Mutating a minibinder against a bacterial RNA 2',3'-cyclic phosphodiesterase

Target sequence: MSTRTCRLFIAVPTADSLKKRLGELQCRLATGISGLRWTRPESFHVTLCFLGDQTEDSLEKIASAVLSVGRSSQAFSSTCRGLGAFPSSRRARVLWAGLSAGDQWAALHHRLVDGLRDCGIRFRANSFHPHLTLGRARKCPLDLRRLTDDSEPADCGELEVDRIILYESRLQPGGAIHTPRVMARLQPRPA

Starting binder, 86 residues: HYYIFRRLFRRFFRYLRSGDEEGAEEAESEFLQYYREYGGDPKKLEEFINEMEHYAQEVEEAEEEDDEDYEEDLYEFFAEFFADNN

Predicted complex (target, then binder):
């Protein structure tokens, strides 16, 4: 029991209005695309840090770090616009919506990484690219270059980055279920 | 020299998946160094590695793909990168 692990990640959730607009975008895209499994709107999020398996004993330290970052970070707004793909548009396994305010996203990400490492949490924190996953390829990679060219960027509205959530991910038949463990509010922007 | 690069790429991602940060950092450094000595552009390789890390994280978050299918995808993506840049 004391060596039991939890699969954890930290993310920004989406408001209902953005979920609705992204869902409408998915429906429009689905008329011209087959072979994607679309993210359920209730699951939309922007991952800041993926922690992988961590011991249950580490949860208190991780939660404290998340709360501390919330107290020391200012909220910001990010425009959700444009489409991209991983690993490439020509052979895509993931279709995502882009996010503005890259410097503010990077600062928030780095504060989390620093806070977690300062309390001894080990995880791989590679390059950070803020994105909102819309769908994943079912079987074969897809050529999605028609969608990811910026000639007509999708505009899905604003994401208010005003809180961060520590999620536990549990594998279930049919996919992962994400259970919030801690929510930290960011500090209001100066008016 | 594709086979050497494929082996270096495989080792990097196996360390990354196991959570061995020191091993992954050493493997990535060796991979980038060898590519530079080969005459490749290490910045383009670094960008490719970053995109593959983003993809790998999405796979881990979804927890839906078989390990063997995942590794085959990685090798196919690397083969495409190598053909496009060499």
């Amino acid at each position: 029991m004391s060596t039991r692990t939890c699969r954890l990640f930290i993310a920004v959730p989406t408001a209902d209005s953005l979920k609705k607009r992204l869902g409408e975008l998915q429906c429009r895209l689905a008329t011209g695309i087959s072979g994607l499994r679309w993210t359920r709107p209730e699951s939309f999020h922007v991952t800041l840090c993926f922690l992988g398996d961590q011991t249950e004993d580490s949860l208190e330290k991780i939660a404290s770090a998340v709360l501390s970052v919330g107290r020391s970070s200012q909220a910001f707004s990010s425009t959700c616009r444009g489409l991209g793909a991983f690993p490439s548009s020509r052979r895509a396994r993931v279709l995502w919506a882009g996010l503005s305010a890259g410097d503010q996203w990077a600062a928030l990400h780095h504060r989390l990484v620093d806070g977690l490492r300062d309390c001894g949490i080990r995880f791989r924190a590679n390059s950070f690219h803020p994105h909102l996953t819309l769908g994943r390829a079912r079987k074969c990679p897809l050529d999605l270059r028609r969608l990811t060219d910026d000639s007509e960027p999708a505009d899905c509205g604003e994401l208010e980055v005003d809180r961060i959530i520590l999620y536990e991910s549990r594998l279930q038949p049919g996919g992962a279920i994400h259970t919030p463990r801690v929510m930290a509010r960011l500090q209001p922007r100066p008016a | 020299h594709y086979y050497i690069f494929r082996r270096l790429f495989r080792r990097f991602f196996r360390y990354l998946r196991s959570g061995d940060e020191e091993g992954a950092e050493e493997a990535e450094s060796e991979f980038l160094q060898y590519y530079r000595e080969y005459g490749g552009d290490p910045k383009k390789l670094e960008e490719f590695i970053n995109e593959m890390e983003h993809y790998a994280q999405e796979v881990e978050e979804a927890e839906e793909e078989d390990d063997e299918d995942y590794e085959e995808d990685l090798y196919e993506f690397f083969a495409e990168f190598f053909a496009d840049n060499n």

The target's site combines strand residues, including Thr47, Phe50, Phe86 and Thr133, with loops carrying Pro87 and Ser127, and it is rich in arginine. The binder meets it mainly through helices 3 and 4. Every structure and binding outcome here comes from computation, not experiment. Each candidate is made from, and compared with, the template, meaning the best design so far.

Candidate 1. Binder Glu21, in helix 2, pairs with target Arg117 and touches Phe123 and Arg124. Binder Glu58, in helix 3, rests on target Val94, hydrogen-bonds to His131 and Thr133, and pairs with Arg136. What do p.Glu21Tyr and p.Glu58Tyr do? Prediction: Computed binding goes down, and the binder cannot be reliably placed. Neutral, bulky rings probably suit these arginine partners poorly, though either mutation could be responsible.

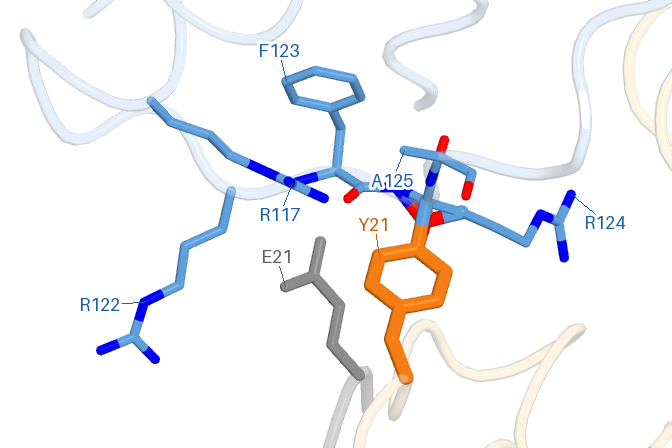
The p.Glu21Tyr site near target Arg117, Phe123 and Arg124, with the old side chain gray, the new one orange and target residues blue. Only one of the repeated predictions is pictured each time, with dashes for its possible hydrogen bonds; some don't hold up in repeat predictions, and the text doesn't count them.

Candidate 2. In the loop after helix 3, binder Glu63 pairs with target Arg7 and contacts Leu171, while Glu64 pairs with target Arg37. How do p.Glu63Gly and p.Glu64Asp fare? Prediction: The candidate is predicted to bind better and becomes the template. Gly63 only grazes Leu171, Asp64 hardly reaches Arg37, and binder Glu60 loses its salt bridge to Arg7. These losses do not explain the gain; perhaps glycine relaxes the loop.

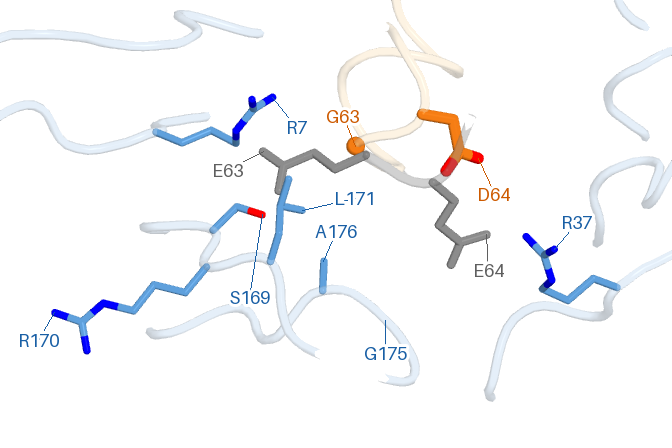
Mutations p.Glu63Gly and p.Glu64Asp with target Arg7, Arg37 and Leu171.

Candidate 3. In helix 3, binder Glu51 lies against target Phe86 and Pro87, and Glu58 bonds to target His131, Thr133 and Arg136. What follows from p.Glu51Tyr with p.Glu58Ser? Prediction: This pair scores below the template. Tyr51 keeps the same partners, but Ser58 retains only a backbone hydrogen bond to Arg136. Short, uncharged serine is the likelier cause, although it is not tested alone.

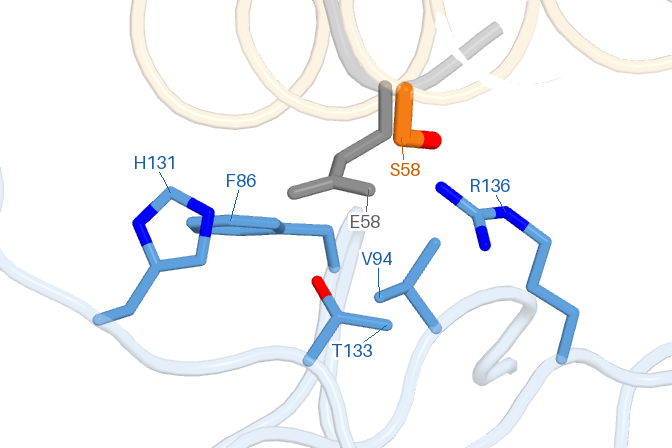
Mutation p.Glu58Ser with target Val94, His131, Thr133 and Arg136.

Candidate 4. Binder His54, in helix 3, touches target Phe86 and His129 and hydrogen-bonds to Ser127; binder Gly63 skims target Leu171. Where do p.His54Phe and p.Gly63Ala lead? Prediction: Computed binding falls sharply. Phe54 lies against target Phe86, Ser127, Phe128 and His129, and Ala63 rests on Leu171, but the hydrogen bonds from position 54 vanish. Added packing may not repay that loss, or alanine may restrict the loop.

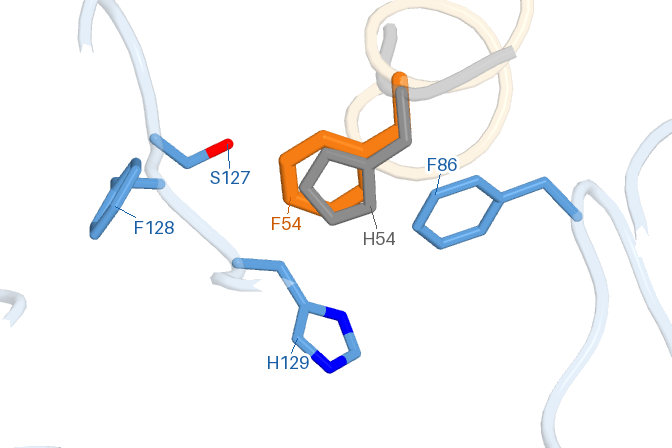
Mutation p.His54Phe with target Phe86, Ser127, Phe128 and His129.

Candidate 5. Binder Met52, in helix 3, touches target Pro87. Binder Phe77, in helix 4, contacts target Pro87, Arg91, Arg93 and Pro141. What happens with p.Met52Phe and p.Phe77Ala? Prediction: The design is predicted to bind much worse. Both new residues touch only Pro87, and binder Glu21 loses its salt bridge to target Arg117. Repacking around the proline may shift the binder, but this pair cannot apportion the blame.

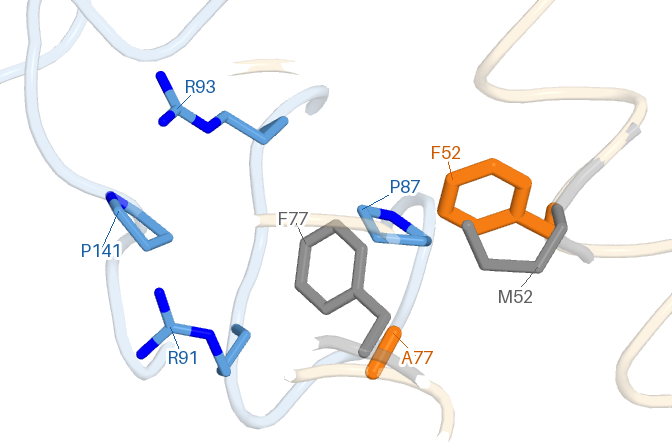
Mutations p.Met52Phe and p.Phe77Ala with target Pro87, Arg91, Arg93 and Pro141.

Candidate 6. In helix 3, binder Tyr55 leans on target Pro87 and Arg93. Binder Glu60 touches target Phe50, pairs with Arg124 and bonds through its backbone to Arg7. What is the effect of p.Tyr55Phe and p.Glu60Lys? Prediction: Computed binding goes down. Phe55 keeps its packing, and Lys60 keeps everything except the salt bridge. A positive charge among arginines is a plausible cause, though the missing tyrosine hydroxyl may also matter.

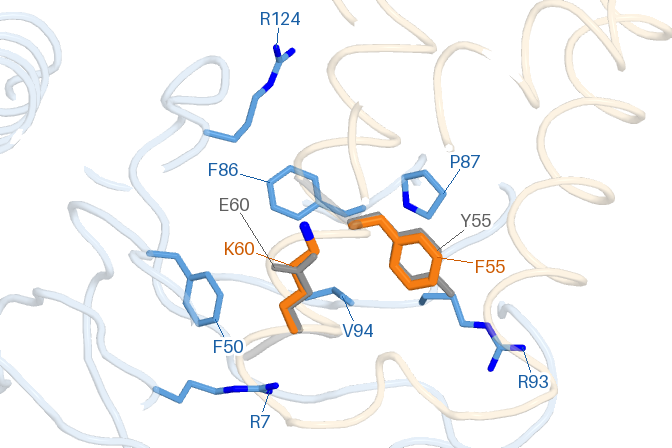
Mutations p.Tyr55Phe and p.Glu60Lys with target Arg7, Phe50, Pro87, Arg93 and Arg124.

Candidate 7. Binder Met52 rests on target Pro87. What does p.Met52Phe do alone? Prediction: It scores below the template. Phe52 makes no lasting target contact, and binder Glu51 also leaves Pro87. Flexible methionine probably fits here more easily than a rigid ring.

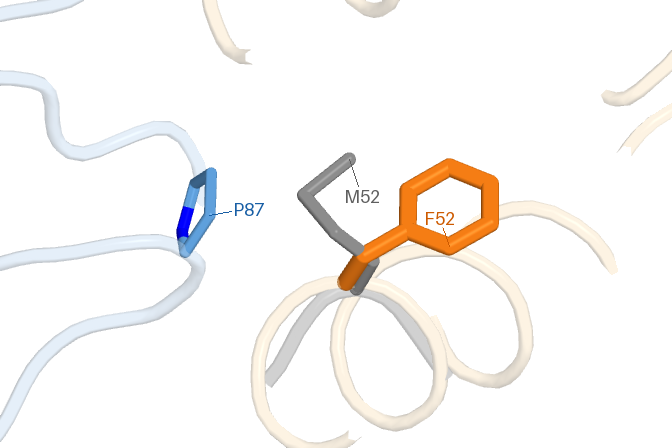
Mutation p.Met52Phe with target Pro87.

Candidate 8. Binder Asp69, in helix 4, has no persistent target contact. How does p.Asp69Glu compare? Prediction: The candidate is predicted to bind worse. Glu69 finds no partner either, and binder Glu60 loses its salt bridge to target Arg124. The local contacts offer no explanation.

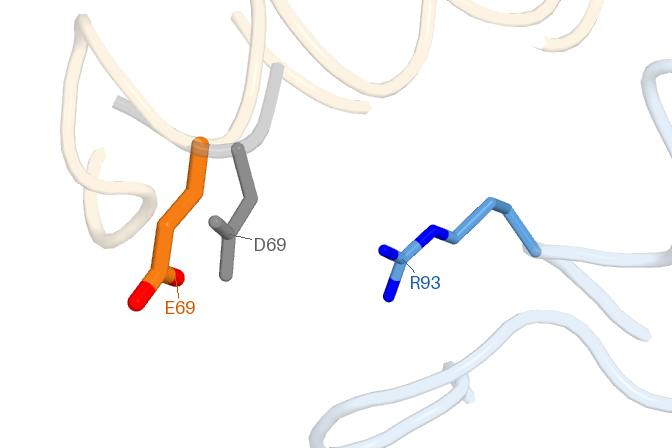
Mutation p.Asp69Glu with target Arg93.

Candidate 9. Binder Glu80, in helix 4, lies against target Arg90 and Arg91 and pairs with both. What comes of p.Glu80Asp? Prediction: Computed binding is about unchanged, so the template stays. Asp80 gives up the packing but keeps the salt bridges, suggesting that charge matters more than length here.

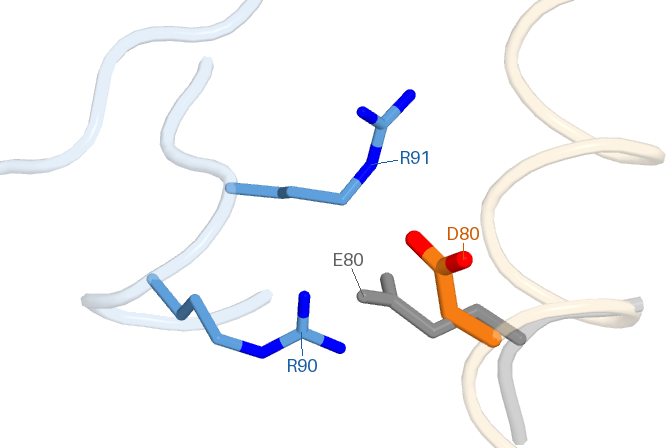
Mutation p.Glu80Asp with target Arg90 and Arg91.

Candidate 10. Binder Glu58 bonds to target His131, Thr133 and Arg136, and Glu80 pairs with target Arg90 and Arg91. How do p.Glu58Tyr and p.Glu80Gln fare together? Prediction: They score far below the template, with no trustworthy binding arrangement. Both remove a charge facing arginine. Tyr58 also appears in candidate 1, which makes it a suspect without isolating it.

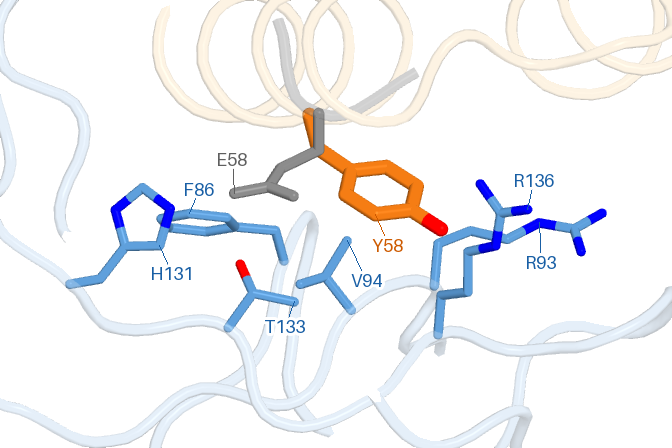
Mutation p.Glu58Tyr with target Val94, His131, Thr133 and Arg136.

Candidate 11. Binder His54 touches target Phe86 and His129 and hydrogen-bonds to Ser127. What does p.His54Asn do? Prediction: Computed binding goes down. Asn54 keeps only the Phe86 contact. Its amide can form hydrogen bonds, but in this template it apparently is not positioned to reach the Ser127 loop.

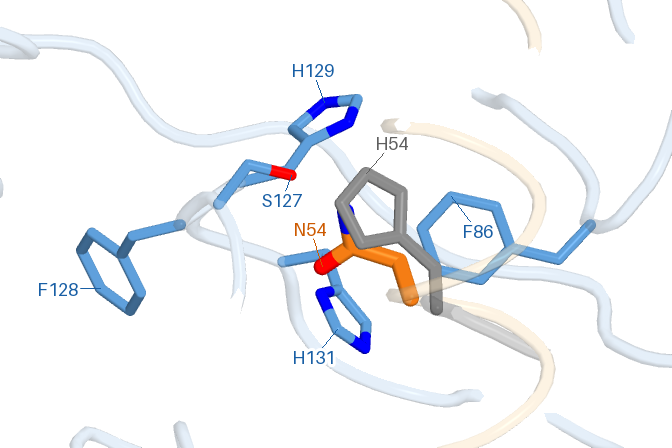
Mutation p.His54Asn with target Phe86, Ser127 and His129.

Candidate 12. Binder Phe77 contacts target Pro87, Arg91, Arg93 and Pro141. What does p.Phe77Ala do alone? Prediction: It is predicted to bind better and becomes the template. Ala77 touches only Pro87, and binder Glu80 lets go of Arg91. However, binder Tyr55 gains target Phe86, Glu58 settles against His131, and Asp69 pairs with Arg93. Removing the ring may let the helices seat more closely, a benefit not seen alongside Phe52 in candidate 5.

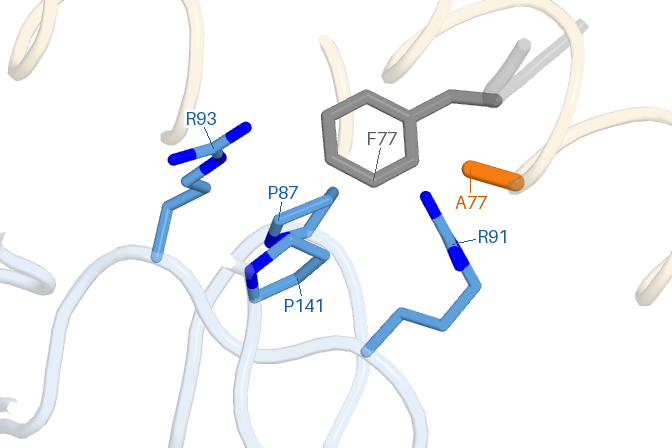
Mutation p.Phe77Ala with target Pro87, Arg91, Arg93 and Pro141.

Candidate 13. Binder Gln57, in helix 3, rests on target Phe50. Binder Glu80 now hydrogen-bonds to target Ser88 and touches Arg90. What follows from p.Gln57Met and p.Glu80Leu? Prediction: Computed binding drops steeply. Both keep their packing, but Leu80 cannot bond to Ser88, and binder Glu53 loses its hydrogen bonds to target Ser127. Leucine probably suits this polar loop poorly, though Met57 may share the blame.

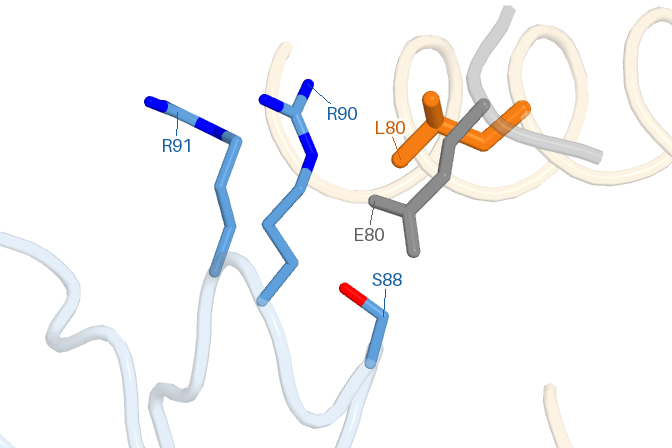
Mutation p.Glu80Leu with target Ser88, Arg90 and Arg91.

Candidate 14. With Ala77 in the template, binder His54 touches target Phe86 and His129 and hydrogen-bonds to Ser127. How does p.His54Asn fare here? Prediction: It scores above the template and replaces it. Asn54 keeps the packing and bonds to the backbone of Ser127 and His129. Binder Glu51 trades Phe86 for a hydrogen bond to His129. Only Ala77 distinguishes this design from candidate 11, so the altered seating probably brings the amide within reach.

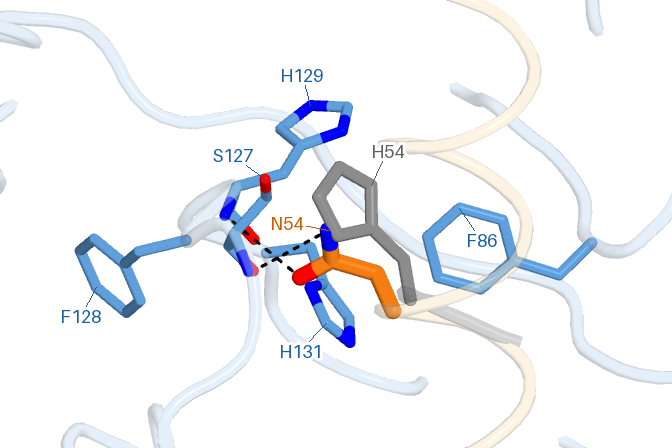
Mutation p.His54Asn with target Phe86, Ser127 and His129.

Candidate 15. Binder Ala24, in helix 2, makes no lasting target contact. What does p.Ala24Val do? Prediction: The design scores level with the template, which is kept. Val24 also stays clear of the target, so the extra bulk probably has little to act on.

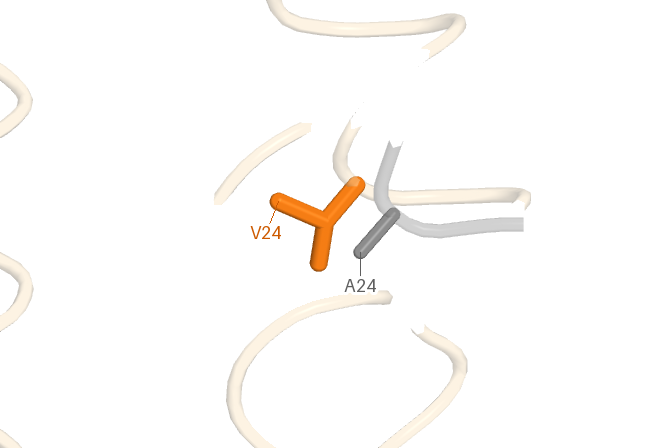
Mutation p.Ala24Val, with no target residue near enough to draw.

The best design is candidate 14, carrying p.His54Asn, p.Glu63Gly, p.Glu64Asp and p.Phe77Ala. It is predicted to bind far better than the start, with a confidently modelled interface.

Final sequence: HYYIFRRLFRRFFRYLRSGDEEGAEEAESEFLQYYREYGGDPKKLEEFINEMENYAQEVEEAGDEDDEDYEEDLYEAFAEFFADNN

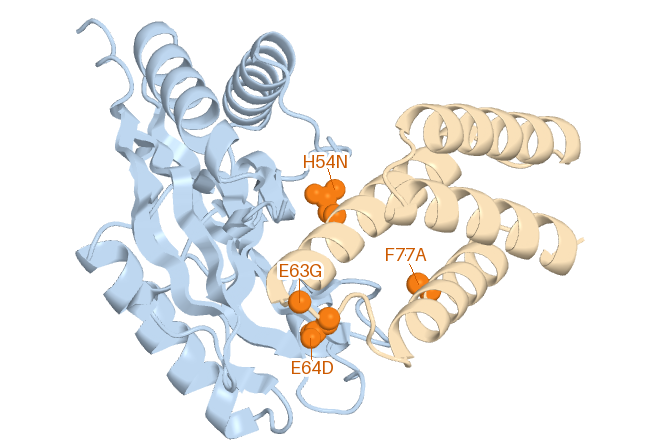
The final complex, with the target pale blue, the binder pale orange and the mutated side chains as orange spheres.

For this target, the predictions favor an acidic binder face centred on helix 3. Binder Glu58 reaches target His131, Thr133 and Arg136, and every candidate replacing it scores lower, though always with a second mutation. Binder Glu21, Glu60, Asp69 and Asp73 meet other target arginines, and position 80 appears to want an acid, with either length tolerated while Phe77 is present.

Around target Phe86 and Pro87, the predictions favor keeping binder Met52 and Tyr55 and placing a small alanine at 77. Position 54 does best with a side chain that hydrogen-bonds to the target's Ser127 loop, with asparagine preferred only once Ala77 is in place. Binder Gly63 and Asp64 are favored as a pair, despite making little contact. The predictions argue against phenylalanine at 52 and, less certainly, against rings at 21 or 58, phenylalanine at 54, lysine at 60 and neutral residues at 80.